# Antibody substitutions at a charged site on 8-oxo-dGTP diphosphatase

A loop glutamate stands out at this site on the target, 8-oxo-dGTP diphosphatase from Alphaproteobacteria. The starting antibody Fv surrounds it with aromatic, basic and acidic side chains. All structures and binding effects here are computed estimates that only experiments could confirm.

Target sequence: MQITDPKNIKTVVCIALVNEDDHILLCQRPPKKHLSGLWEFPGGKVEKGETPENAVIREVKEELNIDISQKCIAPLTFTEFDYKNFYLLLLLYVCRKWEGEPQSMENNLLKWVKPNMLRKYKMPPADDALIYSIQDLF

Starting Fv: VH: QVQLVQSGAEVKKPGASVKVSCKAFGYTFTVRFIHWVRQAPGQGLEWVGWIDPDTGNTNYAQKFQGRVTMTRDTSISTAYMELSRLRSDDTAVYYCARRSSRYDYLDIWGQGTMVTVSS VL: DIQMTQSPSSVSASVGDRVTIACRASESIGEALNWYQQRPGKAPQLLIYAADILGSGVPSRFSGSGSGTDFTLTINSLQPEDFATYYCQQSYQDPWTFGGGTKLEIK

A model of the two together, with the target as the first chain:
């Protein structure tokens, strides 16, 4: 079967930061008008000249002001989502060790959430699809 | 207070180079990309490129590839943009601006540096 | 490269008016559309990001809408300090590109 030209694929990384209580860090998007913002795992787009692992390290430093060593992160899973404009490839990493205390660098809310409570938080479809794999760690 | 402070105006001749500095205050310099945007007199905004101050990684608009070099000195929290082989149509105000961490916009802008290229 | 087209290129309006500025992308950019305000002699300032989210400290009379290729900035109840040039800008992909600007003149 011949593969046709794919949609524009956007590669995004995110991370499950697991603290000593086995809680997972979620970040809230700014609210839109009358609606509370969605919750997401920390992360962002992979930039030109950047590996996915380095993108994760950069994004957590930018968003949370913490330092993560590449040897302390591990790939866990990925998910895909077909948006009309592009195809999302979301790569999930996990990390249990970092330097510093996570703090909001963009005035967004942060919350440490027990794995079995993750589904109580409204998330984008791609992030929501990751919950099952994160819960399986525990 | 978070701010970006740029170097002063420059007057250059065609064929020369200019190096504009952009010093960051009020945040950890290495945690946000710095973008450069220029504006010719009476014209709109034109993206030049970005630098990741942590790694030194860069990306330039194709128009500037081969003539622009973006660097930084993390010990003094300063980004630089150098433009070589100047020509009169490089006359513009050059802005540095900080990129947000999640939604890709420019949240803090420097005051601008006027670069005039004339014979 | 993604081309950004703004219209109108200039507009005159009175204090208290509602003004609408359009921005069109040459291909879909999702919601990766920002608006900047530039007052004469000043650096641009963020107004709206992600199509419809107000920047910090931006008055509620500003609003943004749209997704895909067609976007709108609306100023309700125009004030004298809103005399400026407005730029849309896509951050969907490098190179980032700006619209040509819309100069708002107060009658």

Residues are numbered sequentially along each chain, not by an antibody scheme, and that glutamate is target Glu47. Each design is compared with its parent, the best design up to that point.

## Heavy-chain Arg32His

What happens when histidine replaces this CDR-H1 arginine?

Arg32His is predicted to be very harmful, so the parent stays. The arginine forms a salt bridge with target Glu106, which a shorter, mostly neutral histidine is unlikely to reproduce. That bridge may matter in this parent, though the variant cannot be placed reliably enough to tell.

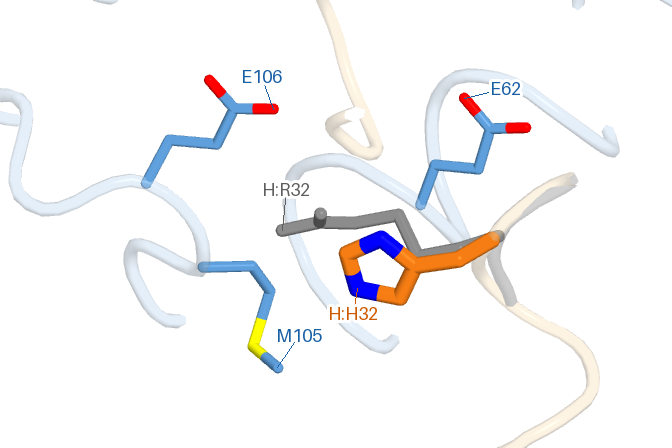
Heavy-chain Arg32His is overlaid on the parent's pose near target Glu62, Met105 and Glu106, with the old side chain gray, the new one orange and target residues blue. In every panel, a dashed line is a polar contact in that particular model; the text follows the consensus of the predictions, so the two can differ.

## Heavy-chain Val31Glu

How does an acid fare at the neighboring CDR-H1 position?

Val31Glu is predicted to destabilize the complex greatly and is dropped. Valine rests against target Lys61, while the variant has no dependable binding geometry. Glutamate could in principle pair with that lysine, but it may sacrifice nonpolar packing and repel target Glu62.

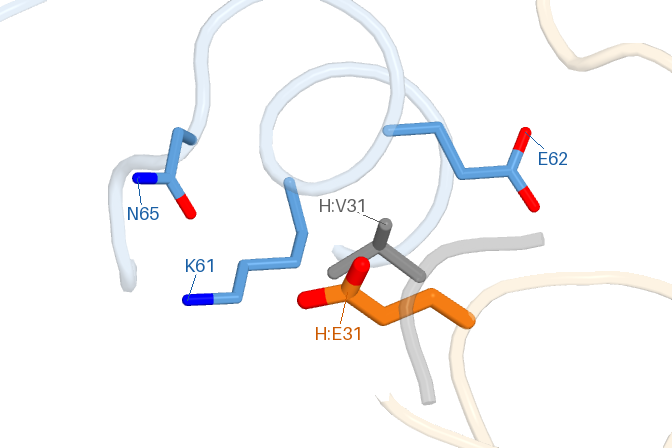
Heavy-chain Val31Glu is shown with target Lys61, Glu62 and Asn65.

## Heavy-chain Val31Lys

What about the opposite charge?

Val31Lys is also predicted to be harmful, though less severely, and is set aside. Its contacts are uncertain, but lysine could repel target Lys61. Since both charges lose to valine, compact nonpolar packing probably suits this spot.

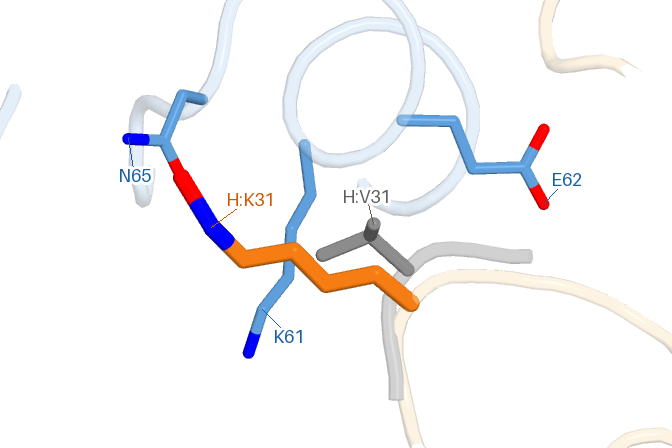
Heavy-chain Val31Lys appears beside target Lys61, Glu62 and Asn65.

## Heavy-chain Ser100Ile + light-chain Gly30Leu

What comes of adding nonpolar bulk to CDR-H3 and CDR-L1 together?

The pair is predicted to stabilize the complex, and this design becomes the parent. Heavy-chain Ile100 packs against target Glu106, which serine only grazes. Light-chain Leu30 reaches target Phe86, whereas glycine has no consistent partner.

Nearby, heavy-chain Ser101 gives up its hydrogen bonds to target Glu106 and exchanges packing for a hydrogen bond at target Glu62. Heavy-chain Val31 also meets Glu62, and light-chain Glu27 gains a hydrogen bond to target Asn85. Burying more surface plausibly helps, but neither substitution can be credited alone.

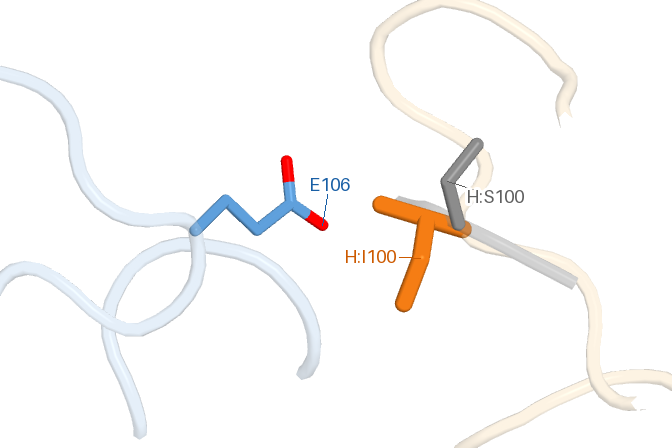
Heavy-chain Ser100Ile is drawn with target Glu106.

## Heavy-chain Trp50Lys

How does lysine compare with tryptophan in CDR-H2?

Trp50Lys is predicted to be harmless but no real advance, so tryptophan stays. Ring packing against target Glu47 gives way to a salt bridge with it. Heavy-chain Ser101 gains a hydrogen bond to target Glu59, while heavy-chain Asn59 loses its packing against target Lys48 and light-chain Glu27 its bond to target Asn85. Gains and losses seem to cancel.

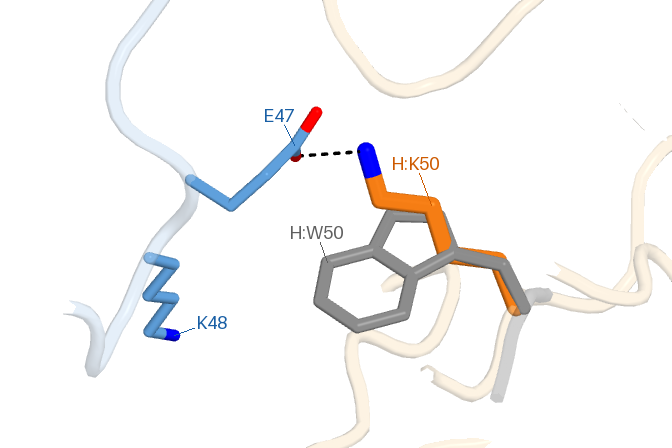
Heavy-chain Trp50Lys is shown near target Glu47 and Lys48.

## Heavy-chain Asn57Gln + Tyr103Lys

What follows from a longer amide in CDR-H2 and a lysine in CDR-H3?

Together they are predicted to destabilize the complex severely, and neither is kept. In the parent, Asn57 hydrogen-bonds to the backbone of target Lys48, and Tyr103 both lies against and hydrogen-bonds to target Arg29. The variant's placement is unresolved. Glutamine might overshoot the backbone, or lysine might repel Arg29, but their effects cannot be separated.

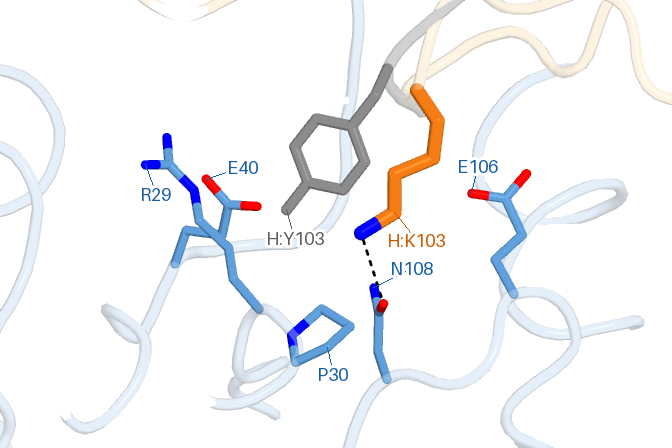
Heavy-chain Tyr103Lys appears among target Arg29, Pro30, Glu40, Glu106 and Asn108.

## Heavy-chain Arg32His in the current parent

What does this substitution do with heavy-chain Ile100 and light-chain Leu30 present?

Here Arg32His is predicted to be helpful, and it is carried forward. The salt bridge to target Glu106 disappears, and histidine settles against target Glu62, which also gains a backbone hydrogen bond from heavy-chain Ser101. Heavy-chain Arg102 loses packing against target Glu40, and light-chain Glu27 and Ser28 lose hydrogen bonds to target Asn85.

The same substitution thus has opposite effects in different parents. Perhaps the arginine's bridge becomes dispensable once Ser101 has moved its hydrogen bonding from Glu106 to Glu62.

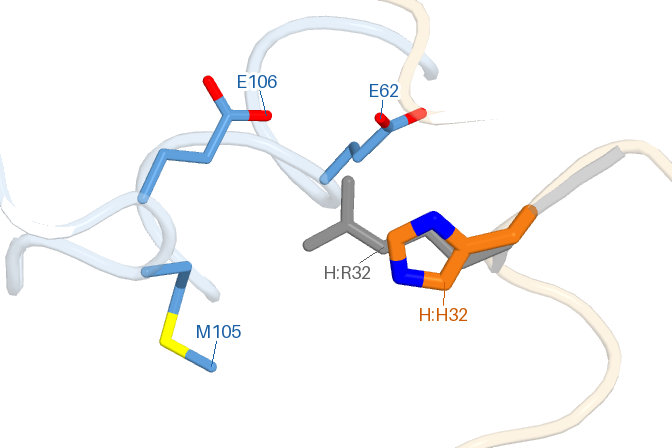
Heavy-chain Arg32His is drawn with target Glu62, Met105 and Glu106.

## Heavy-chain Arg102Leu + light-chain Ser91Thr

How does the complex respond to leucine in CDR-H3 and threonine in CDR-L3?

This combination is predicted to be very harmful and is discarded. Heavy-chain Arg102 forms a salt bridge with target Glu40 and lies against Glu63 and Glu106, while the light-chain Ser91 backbone hydrogen-bonds to target Lys45. No trustworthy arrangement emerges for the variant. Removing a positive charge from such acidic surroundings is a plausible cause, although threonine's extra methyl could contribute.

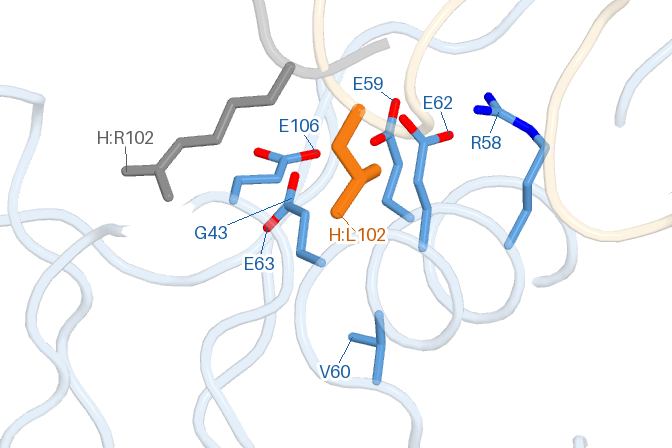
Heavy-chain Arg102Leu is overlaid on the parent's pose near target Arg58, Glu59, Glu62, Glu63 and Glu106.

## Heavy-chain Ser101Lys

What is the effect of lysine at this CDR-H3 position?

Ser101Lys is predicted to destabilize the complex greatly, leaving the parent in place. Serine hydrogen-bonds to target Glu62 through both backbone and side chain. Lysine offers a complementary charge but cannot be positioned with confidence, possibly because it is too long for so close an approach.

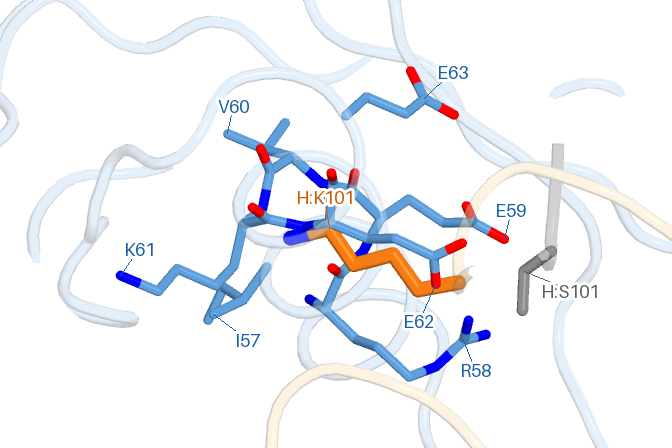
Heavy-chain Ser101Lys is superimposed on the parent's pose beside target Arg58, Glu59, Lys61, Glu62 and Glu63.

## Heavy-chain Asn59Arg

How does arginine fare in place of this CDR-H2 amide?

Asn59Arg is predicted to be highly harmful, so asparagine remains. It lies against target Lys48 and hydrogen-bonds to it. The variant's contacts are unclear, but a bulky positive group would probably crowd and repel that lysine.

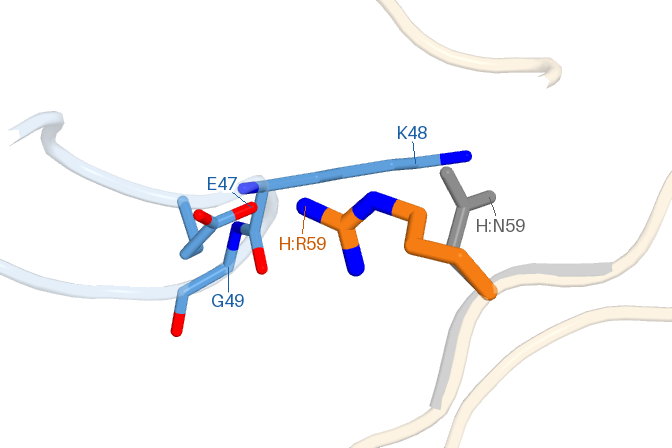
Heavy-chain Asn59Arg is laid over the parent's pose with target Glu47, Lys48 and Gly49.

## Light-chain Asp52Asn

What happens when this CDR-L2 acid becomes an amide?

The substitution is predicted to destabilize the complex sharply and is not kept. Aspartate packs against target Lys32 and forms a salt bridge with it, whereas the variant finds no convincing placement. Because asparagine is nearly the same size, the lost charge is the likeliest explanation.

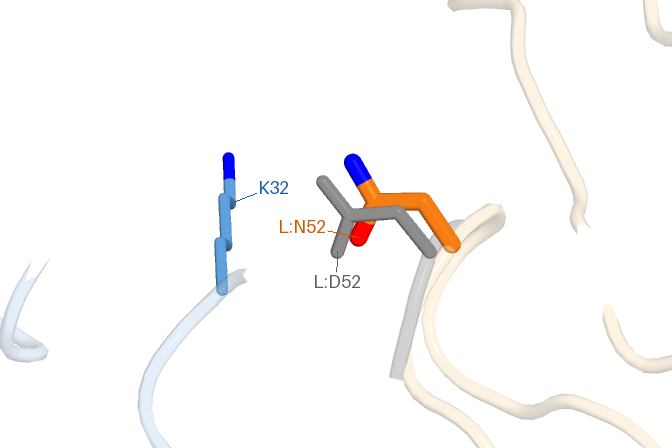
Light-chain Asp52Asn is shown with target Lys32.

## Light-chain Tyr92Phe

What does removing a hydroxyl from this CDR-L3 ring do?

Tyr92Phe is predicted to stabilize the complex greatly, making this design the parent. Phenylalanine preserves the packing against target Lys10 and Phe86 and the backbone hydrogen bond to target Lys45. Its backbone no longer bonds to Lys10, which gains a hydrogen bond with light-chain Gln93 instead.

A less polar ring may sit more comfortably between an aromatic partner and lysine's hydrocarbon stem. Still, these modest contact changes do not fully explain so large a gain.

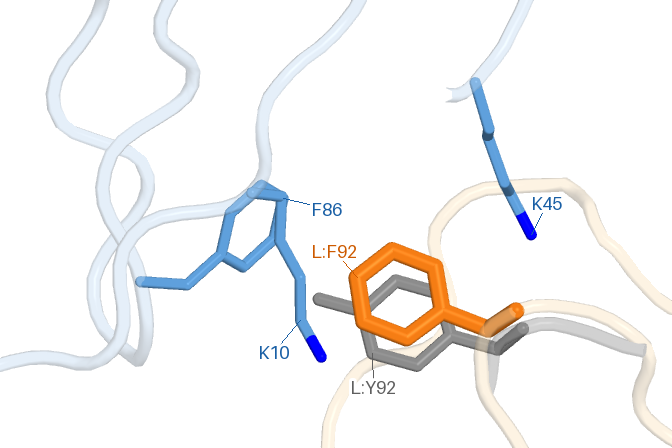
Light-chain Tyr92Phe appears with target Lys10, Lys45 and Phe86.

## Heavy-chain Arg99Lys

How do the two basic side chains compare here in CDR-H3?

Arg99Lys is predicted to be harmful, and arginine is retained. Both form a salt bridge with target Glu47, and lysine even avoids arginine's close approach to target Arg58. Meanwhile, heavy-chain Tyr103 trades packing against target Pro30 for a hydrogen bond to Arg29. The contacts give no clear explanation, though arginine's broad guanidinium group may engage Glu47 better.

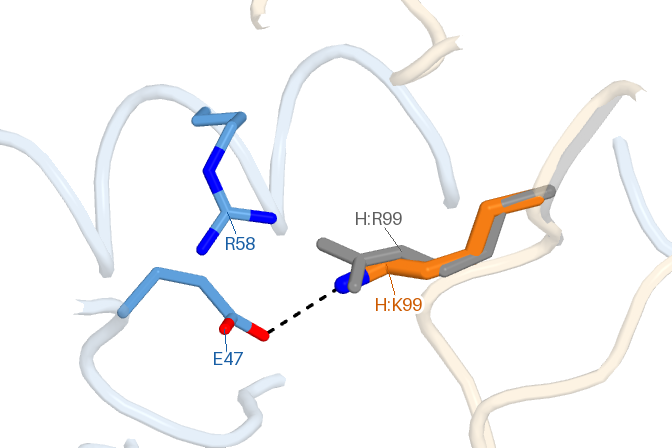
Heavy-chain Arg99Lys is drawn with target Glu47 and Arg58.

## Light-chain Asp94Asn

What results from neutralizing this CDR-L3 aspartate?

Asp94Asn is predicted to leave stability essentially unchanged, so the parent stands. Aspartate sits near the like charge of target Glu47, which asparagine only brushes. Light-chain Glu27 regains its hydrogen bond to target Asn85, but heavy-chain His32 and Asn59 lose theirs to target Glu62 and Lys48, respectively. Those losses may offset any relief from repulsion.

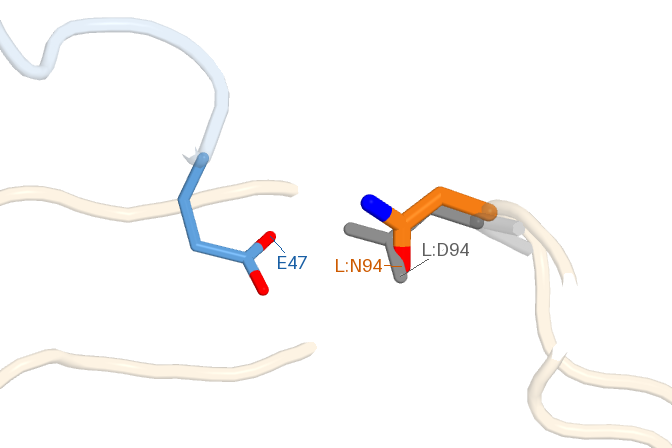
Light-chain Asp94Asn is shown beside target Glu47.

## The resulting design

The best design overall carries heavy-chain Arg32His + Ser100Ile and light-chain Gly30Leu + Tyr92Phe. It is predicted to form a far more stable complex than the starting Fv, and its interface is modelled with confidence.

Final Fv: VH: QVQLVQSGAEVKKPGASVKVSCKAFGYTFTVHFIHWVRQAPGQGLEWVGWIDPDTGNTNYAQKFQGRVTMTRDTSISTAYMELSRLRSDDTAVYYCARRISRYDYLDIWGQGTMVTVSS VL: DIQMTQSPSSVSASVGDRVTIACRASESILEALNWYQQRPGKAPQLLIYAADILGSGVPSRFSGSGSGTDFTLTINSLQPEDFATYYCQQSFQDPWTFGGGTKLEIK

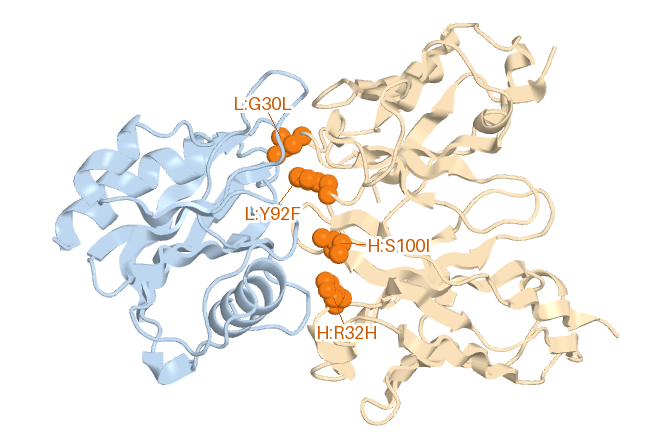
The whole final complex shows the target in pale blue and the binder in pale orange, with side chains that differ from the start as orange spheres.

## What this target wants from a binder

The predictions favor specific charge pairs: heavy-chain Arg99 with target Glu47, where lysine serves less well, and light-chain Asp52 with target Lys32. Heavy-chain Arg102 with target Glu40 probably belongs here too, although it is never changed alone.

Along the target helix bearing Lys61 and Glu62, they favor compact, nonpolar heavy-chain Val31 and small, polar Ser101. Heavy-chain His32 is preferred only in the parent that already has heavy-chain Ile100 and light-chain Leu30. Target Lys48 suits the neutral amide of heavy-chain Asn59.

Around target Phe86, the predictions favor nonpolar side chains, most clearly light-chain Phe92. Light-chain Leu30 also covers this patch, but shares its credit with heavy-chain Ile100.

The changes to avoid are long charged side chains at heavy-chain 31, lysine at heavy-chain 101, arginine at heavy-chain 59 and loss of the acid at light-chain 52. Adding a salt bridge at heavy-chain 50 or removing a like charge at light-chain 94 brings no predicted gain, so charge matching has to be weighed alongside fit and neighboring contacts.